The target is a leucine-rich repeat-containing N-terminal plant-type domain-containing protein from Arabis alpina.

Target sequence: MDGPFPIKELKDLTNLELLDLSSNRFSGSIPGRELSNLVKLKALDLSGNDFSGSVELKVFVGICELKNMQELDLSRNKLVATI

Starting nanobody, numbered sequentially along the chain: QVQLQESGGGLVQAGGSLRLSCAASGSIFIILPTDWDRQAPGKQRELVATITSDGSTKYADSVKGRFTISRDNAKNTVYLQMNSLKPEDTAVYYCNALILGRRGRVRDYWGQGTQVTVSS

Folding the sequences together gives this model.
Amino acid sequence: MDGPFPIKELKDLTNLELLDLSSNRFSGSIPGRELSNLVKLKALDLSGNDFSGSVELKVFVGICELKNMQELDLSRNKLVATI
Amino acid sequence: QVQLQESGGGLVQAGGSLRLSCAASGSIFIILPTDWDRQAPGKQRELVATITSDGSTKYADSVKGRFTISRDNAKNTVYLQMNSLKPEDTAVYYCNALILGRRGRVRDYWGQGTQVTVSS
């Protein structure tokens, strides 16, 4: 699959525990603030895509609010640590 | 436990029509966005059509006006209606979908592919 993170499809799935979008062609920013609404999320695998932007502020702020998170994989993307 | 299966492929003369089906089975709550991709021999796999869960559609330029993607949520099935087929449409057609399973899991799945052959 390609295009932006499919936030319209996913934003209202508040009981979601696992999201695996790995090994696709998704691009653009990871929507960290919208992901913070998925409060039951335990595993997030976004690895092997074309996601871009900074991981420090926008992504980590949203993801740090996910208190049930046990597994996170953002590897093999176009992310940068310092923008 | 979740599976996608394509069907409806075959041999057809140029100008003809086929309807492909992509049926999801197993522990499924709902199909989310679905793509139809195709791969011709010696070529890279390419996106043909996309449908979102709300019914919004997008098409590759090479198929616009000839192909129509649709969905039937009651049957957990996505269709690709292919009209005015050309020899260059010959490929293996794959469906790829995000599926929400019953245990609060979203993953993407691929079908096995169905062959479409368009003779001149």
């Amino acid at each position: 699959m390609d295009g932006p993170f499919p936030i319209k499809e996913l934003k209202d799935l508040t009981n979601l525990e696992l999201l695996d979008l790995s090994s696709n062609r998704f691009s653009g920013s990871i929507p960290g603030r919208e992901l913070s609404n998925l409060v039951k999320l335990k595993a997030l695998d976004l690895s092997g895509n074309d996601f871009s932007g900074s991981v420090e502020l926008k992504v980590f702020v949203g993801i740090c609010e996910l208190k049930n998170m046990q597994e996170l994989d953002l590897s093999r993307n176009k992310l940068v640590a310092t923008i | 436990q979740v599976q996608l299966q394509e069907s409806g492929g075959g041999l057809v003369q140029a100008g003809g029509s086929l309807r492909l089906s992509c049926a999801a089975s197993g522990s499924i709550f709902i199909i989310l966005p679905t793509d139809w991709d195709r791969q011709a021999p010696g070529k890279q796999r390419e996106l043909v059509a996309t449908i979102t869960s709300d019914g919004s559609t997008k098409y590759a330029d090479s198929v616009k006006g000839r192909f129509t993607i649709s969905r039937d949520n009651a049957k957990n099935t996505v269709y690709l209606q292919m009209n005015s087929l050309k020899p260059e449409d010959t490929a293996v057609y794959y469906c790829n979908a995000l599926i929400l399973g019953r245990r609060g899991r979203v993953r993407d799945y691929w079908g096995q592919g169905t062959q479409v052959t368009v003779s001149s």

All structures and outcomes here are computed predictions, and none has been tested experimentally.

Problem: What happens when the binder's CDR3 receives R105M?

Solution: The modelled interface improves, and R105M joins the parent sequence. Both Arg105 and Met105 rest against Leu18 in a target strand, so the contacts alone do not explain the gain. An uncharged, hydrophobic chain may simply be a better neighbour for leucine.

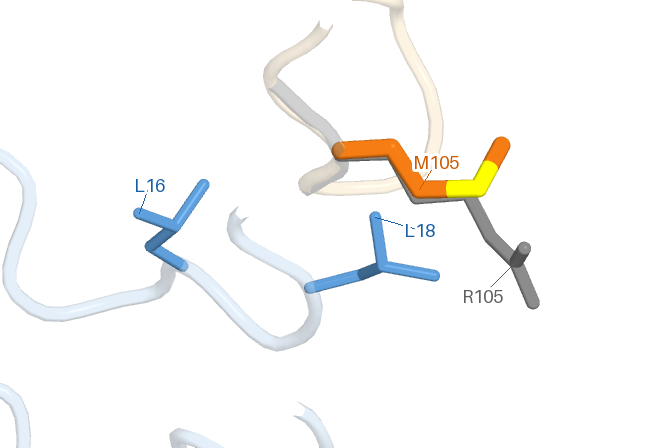
R105M beside target Leu16 and Leu18, with the old side chain gray, the new one orange and target residues blue. The close-ups each come from a single predicted structure, whose polar contacts are dashed; the text follows the consensus of the predictions, so the two can differ.

Problem: How does V106I, also in CDR3, compare with the parent sequence?

Solution: This variant is predicted to bind far more weakly. Val106 nestles among target Leu10, Leu16 and Leu19 while its backbone hydrogen-bonds to Leu18 and Asp20. Isoleucine keeps those bonds but loses Leu10, suggesting a site too closely fitted to accept an extra carbon.

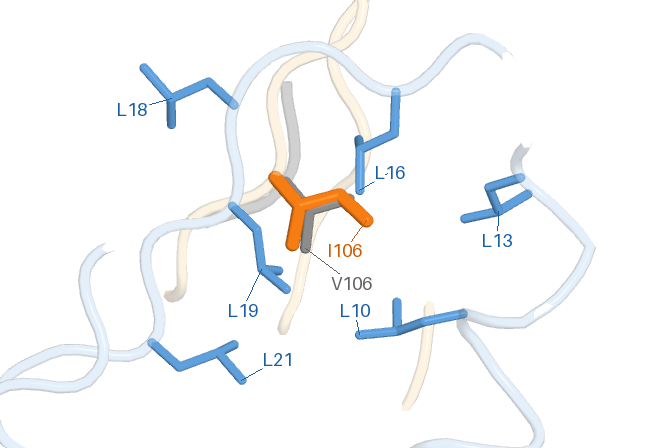
V106I with target Leu10, Leu13, Leu16, Leu18, Leu19 and Leu21.

Problem: What does L98Y do in CDR3?

Solution: The modelled interface deteriorates sharply. Leu98 lies against target Met1 and Leu21, whereas the tyrosine variant cannot be placed reliably on the target. A rigid ring may fit this hydrophobic patch poorly.

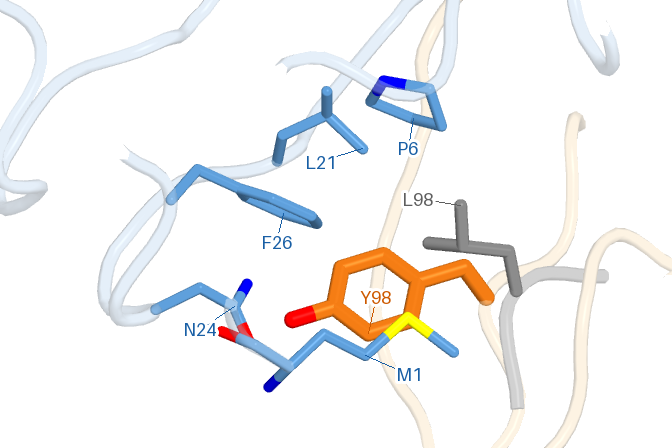
L98Y overlaid on the parent's pose, with target Met1, Pro6, Leu21, Asn24 and Phe26.

Problem: How does phenylalanine fare there, in L98F?

Solution: Predicted binding is much weaker. Phe98 keeps target Met1 and Leu21 and reaches Phe26, but the binder's Asn96 loses its hydrogen bond to the Met1 backbone. Since both aromatic residues fare badly, ring bulk is a likelier problem than tyrosine's hydroxyl alone.

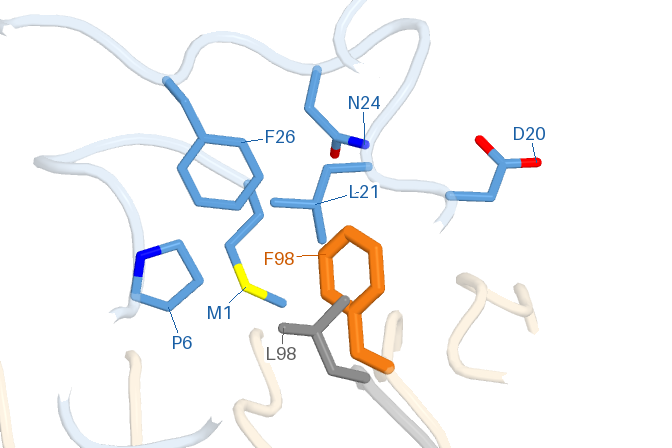
L98F with target Met1, Pro6, Asp20, Leu21, Asn24 and Phe26.

Problem: What follows from placing an acid in CDR3 with V106E?

Solution: The variant is predicted to bind much more weakly, and its position on the target becomes uncertain. In the parent's arrangement, glutamate would replace valine among target Leu10, Leu16 and Leu19. Those side chains probably cannot accommodate its length or compensate for stripping water from its charge.

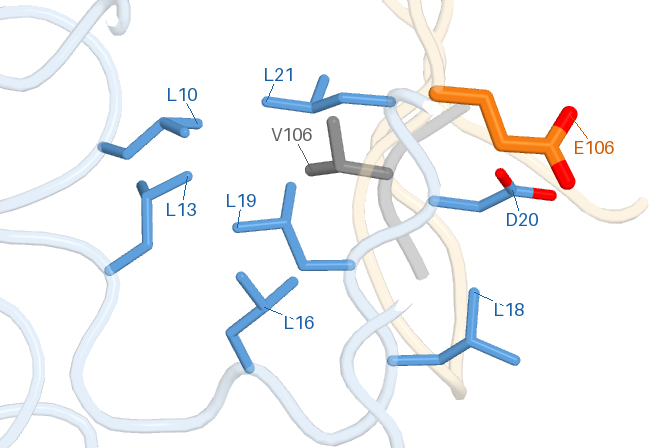
V106E overlaid on the parent's pose, with target Leu10, Leu13, Leu16, Leu18, Leu19, Asp20 and Leu21.

Problem: What is the effect of S53D in CDR2?

Solution: The modelled interface deteriorates. Ser53 hydrogen-bonds through its side chain and backbone to Glu9 in a target helix. Aspartate gives up those bonds and brings a negative charge close to Glu9, which likely repels it. The binder's Arg107 also loses contact with target Leu18.

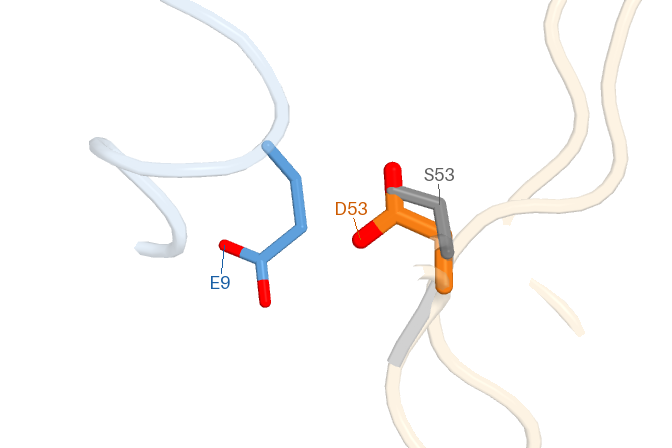
S53D beside target Glu9.

Problem: How does the CDR3 edit L100Y affect the design?

Solution: Tighter binding is predicted, so L100Y is carried forward with R105M. Leu100 touches target Leu13, while tyrosine spans both Leu13 and Leu16. Covering more of this hydrophobic loop apparently outweighs the contacts lost between binder Pro33 and target Met1 and between binder Arg107 and target Leu18.

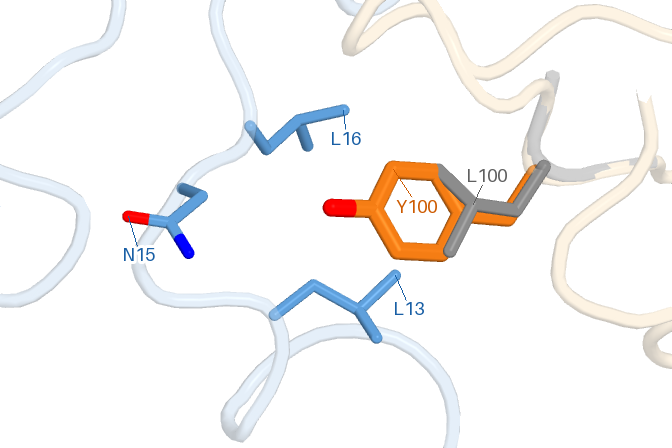
L100Y with target Leu13, Asn15 and Leu16.

Problem: What does a neutral amide do at position 106, in V106Q?

Solution: The modelled interface deteriorates severely, with no dependable binding arrangement to replace valine's fit among the target leucines. Glutamine is uncharged, so charge alone cannot account for the losses here. Together with isoleucine and glutamate, it points to a need for a small, nonpolar side chain.

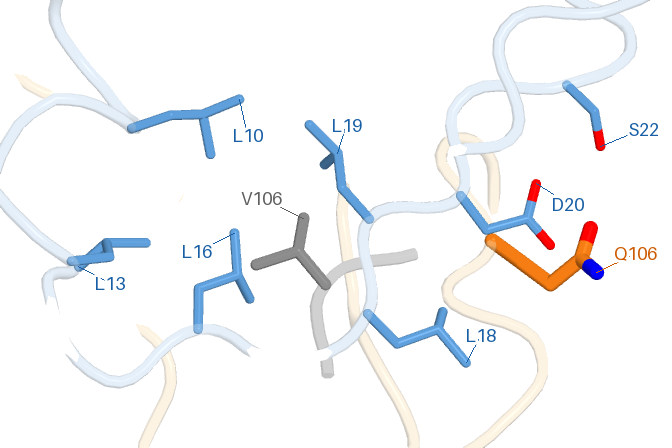
V106Q overlaid on the parent's pose, with target Leu10, Leu13, Leu16, Leu18, Leu19, Asp20 and Ser22.

Problem: What comes of adding a side chain to CDR3 with G104S?

Solution: Predicted binding is essentially unchanged, and the parent sequence stays. Serine preserves glycine's backbone hydrogen bonds to target Glu17 and Leu18. It also touches Leu16 and Glu17 and hydrogen-bonds to the Asn15 backbone, but these additions bring no clear benefit.

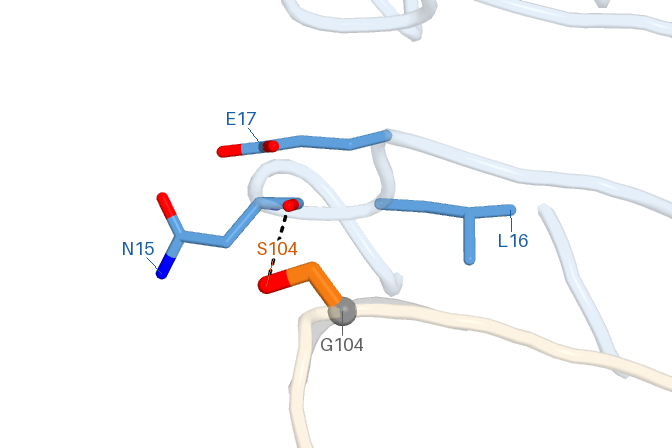
G104S with target Asn15, Leu16 and Glu17.

Problem: And what of G104E?

Solution: The modelled interface improves, adding G104E to the parent sequence. Glu104 retains glycine's backbone bonds and lies along target Asn15, Leu16 and Glu17. Its longer chain may cover this loop better than serine does while leaving its charge in water. The contacts do not settle this, as serine reaches the same residues.

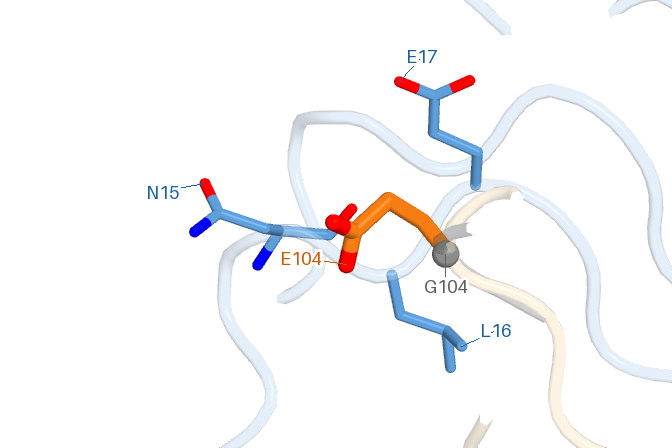
G104E with target Asn15, Leu16 and Glu17.

Problem: How does the design respond to L32W in CDR1?

Solution: It is predicted to bind more weakly. Leu32 only grazes target Glu9, Leu10 and Leu13, and tryptophan finds no consistent contact. Binder Ser53 also loses its backbone bond to Glu9, and binder Leu98 parts from target Leu21. Leucine may therefore help position the neighbouring loops.

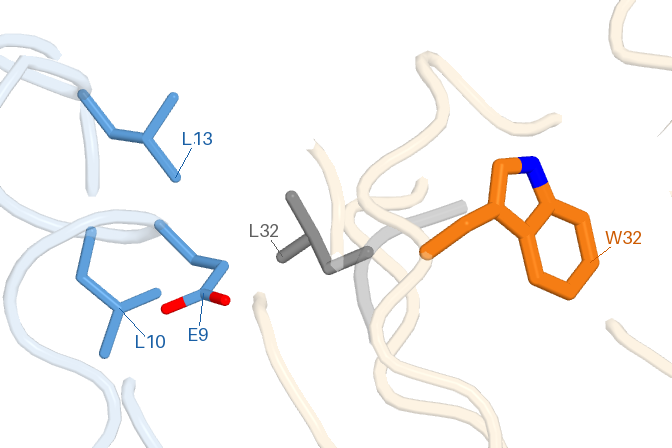
L32W with target Glu9, Leu10 and Leu13.

Problem: What does Y100N do to the CDR3 interface?

Solution: The modelled interface deteriorates greatly. Where tyrosine covers target Leu13 and Leu16, the short, polar asparagine merely brushes Leu13. The binder's Glu104 also loses Asn15 and Leu16, suggesting that the ring helps hold this stretch of CDR3 against the target.

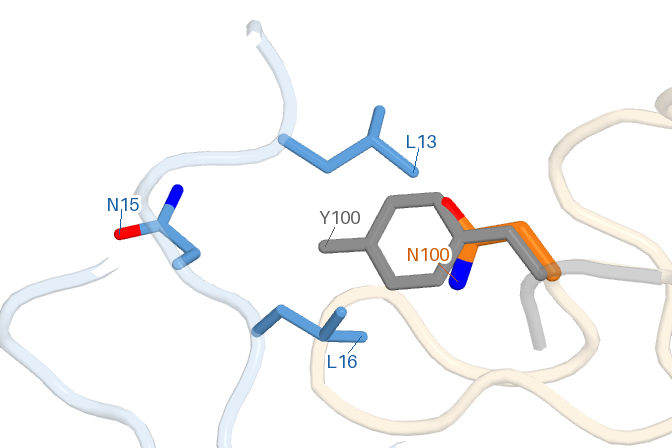
Y100N with target Leu13, Asn15 and Leu16.

Problem: How does a small acid fare at position 98, in L98D?

Solution: Far weaker binding is predicted, and the complex has no reliable pose. Aspartate would put a charge where leucine meets target Met1 and Leu21. Taken with the aromatic variants, this suggests that the site needs both hydrophobicity and a leucine-like shape.

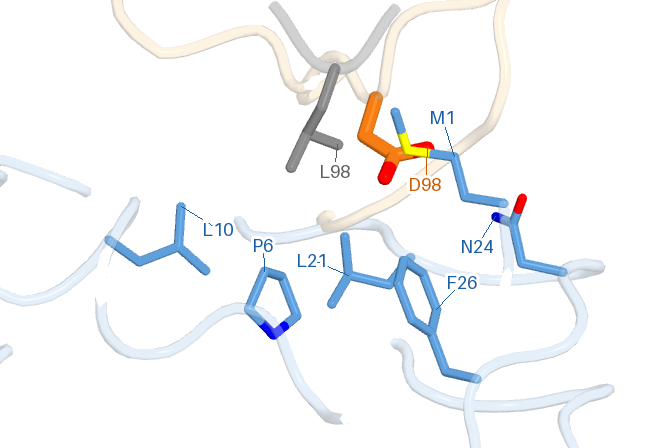
L98D overlaid on the parent's pose, with target Met1, Pro6, Leu10, Leu21, Asn24 and Phe26.

Problem: What results from the CDR1 edit L32N?

Solution: The modelled interface deteriorates markedly. Of leucine's light contacts, asparagine retains only target Glu9. Binder Asp108 gains contact with target Met1, but binder Asn96 loses its bond to the Met1 backbone. Such a large loss from a marginal contact again suggests an indirect, structural role for Leu32.

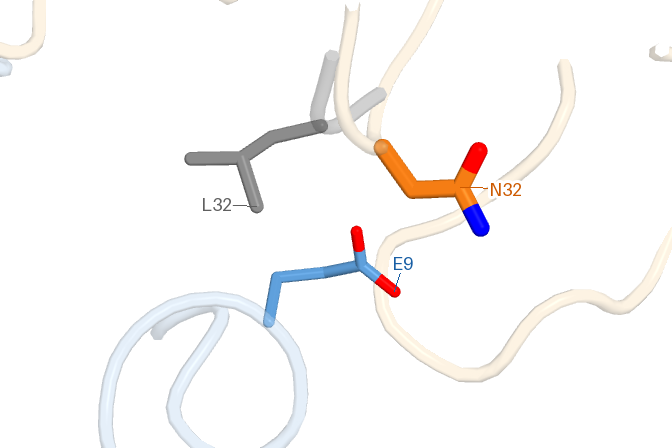
L32N beside target Glu9, with the parent binder overlaid on the variant's pose.

Problem: What happens with leucine's isomer, in L32I?

Solution: The variant is predicted to bind more weakly. Ile32 sits more firmly against target Glu9 but leaves Leu10 and Leu13. Binder Pro33 regains target Met1, and binder Asp37 forms a salt bridge with target Arg25. However, the backbone bond from binder Ser53 to Glu9 and the bond from binder Asn96 to Met1 disappear. Every replacement for Leu32 costs at least one of these bonds, so its exact shape seems to matter.

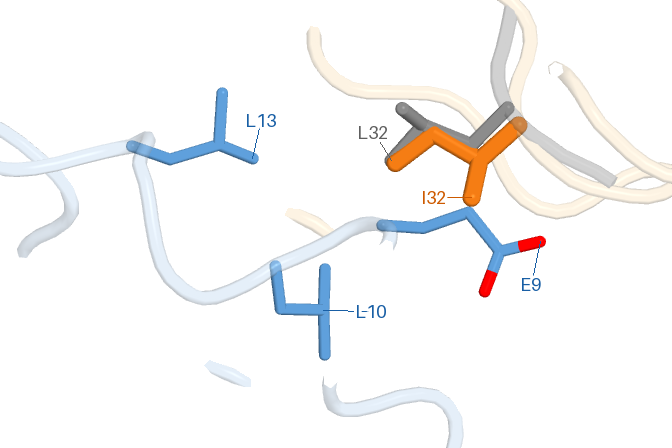
L32I with target Glu9, Leu10 and Leu13.

Problem: How does Y100V in CDR3 compare with the parent sequence?

Solution: Predicted binding weakens greatly. Valine loses tyrosine's contact with target Leu16 and only skims Leu13. Hydrophobicity alone appears insufficient: tyrosine leads leucine, while the shorter valine and asparagine fall far behind tyrosine, consistent with a need for reach.

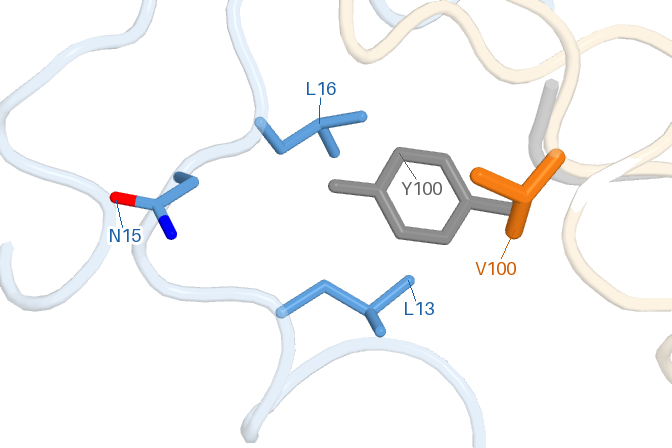
Y100V with target Leu13, Asn15 and Leu16.

The best design overall carries L100Y/G104E/R105M. Its interface is modelled with confidence, and it is predicted to bind far more tightly than the starting nanobody.

Final sequence: QVQLQESGGGLVQAGGSLRLSCAASGSIFIILPTDWDRQAPGKQRELVATITSDGSTKYADSVKGRFTISRDNAKNTVYLQMNSLKPEDTAVYYCNALIYGRREMVRDYWGQGTQVTVSS

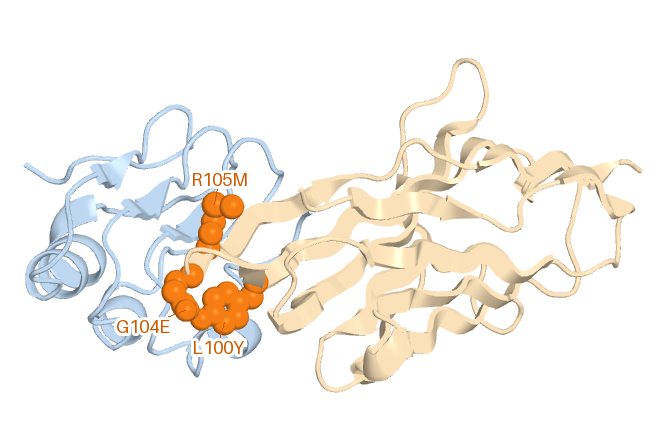
The final complex, with the target pale blue, the binder pale orange and side chains that differ from the start as orange spheres.

The predictions favor a binder whose CDR3 backbone pairs with target Glu17, Leu18 and Asp20 through positions 104 and 106, with hydrophobic side chains fitted to the surrounding leucines. Binder position 106 does best with a compact valine among target Leu10, Leu16 and Leu19, and position 98 with leucine against Met1 and Leu21. Position 100 benefits from a large tyrosine spanning Leu13 and Leu16. Glutamate at 104 suits the target's Asn15 to Glu17 loop, and methionine at 105 suits Leu18.

Around this core, the predictions favor keeping binder Ser53 bonded to target Glu9, binder Asn96 bonded to the Met1 backbone, and Leu32 as their likely support. They disfavor larger or polar residues at 106, rings or an acid at 98, short side chains at 100, an acid at 53 and replacements for Leu32. Extra contacts appear to help only when the existing close fit and hydrogen bonds survive.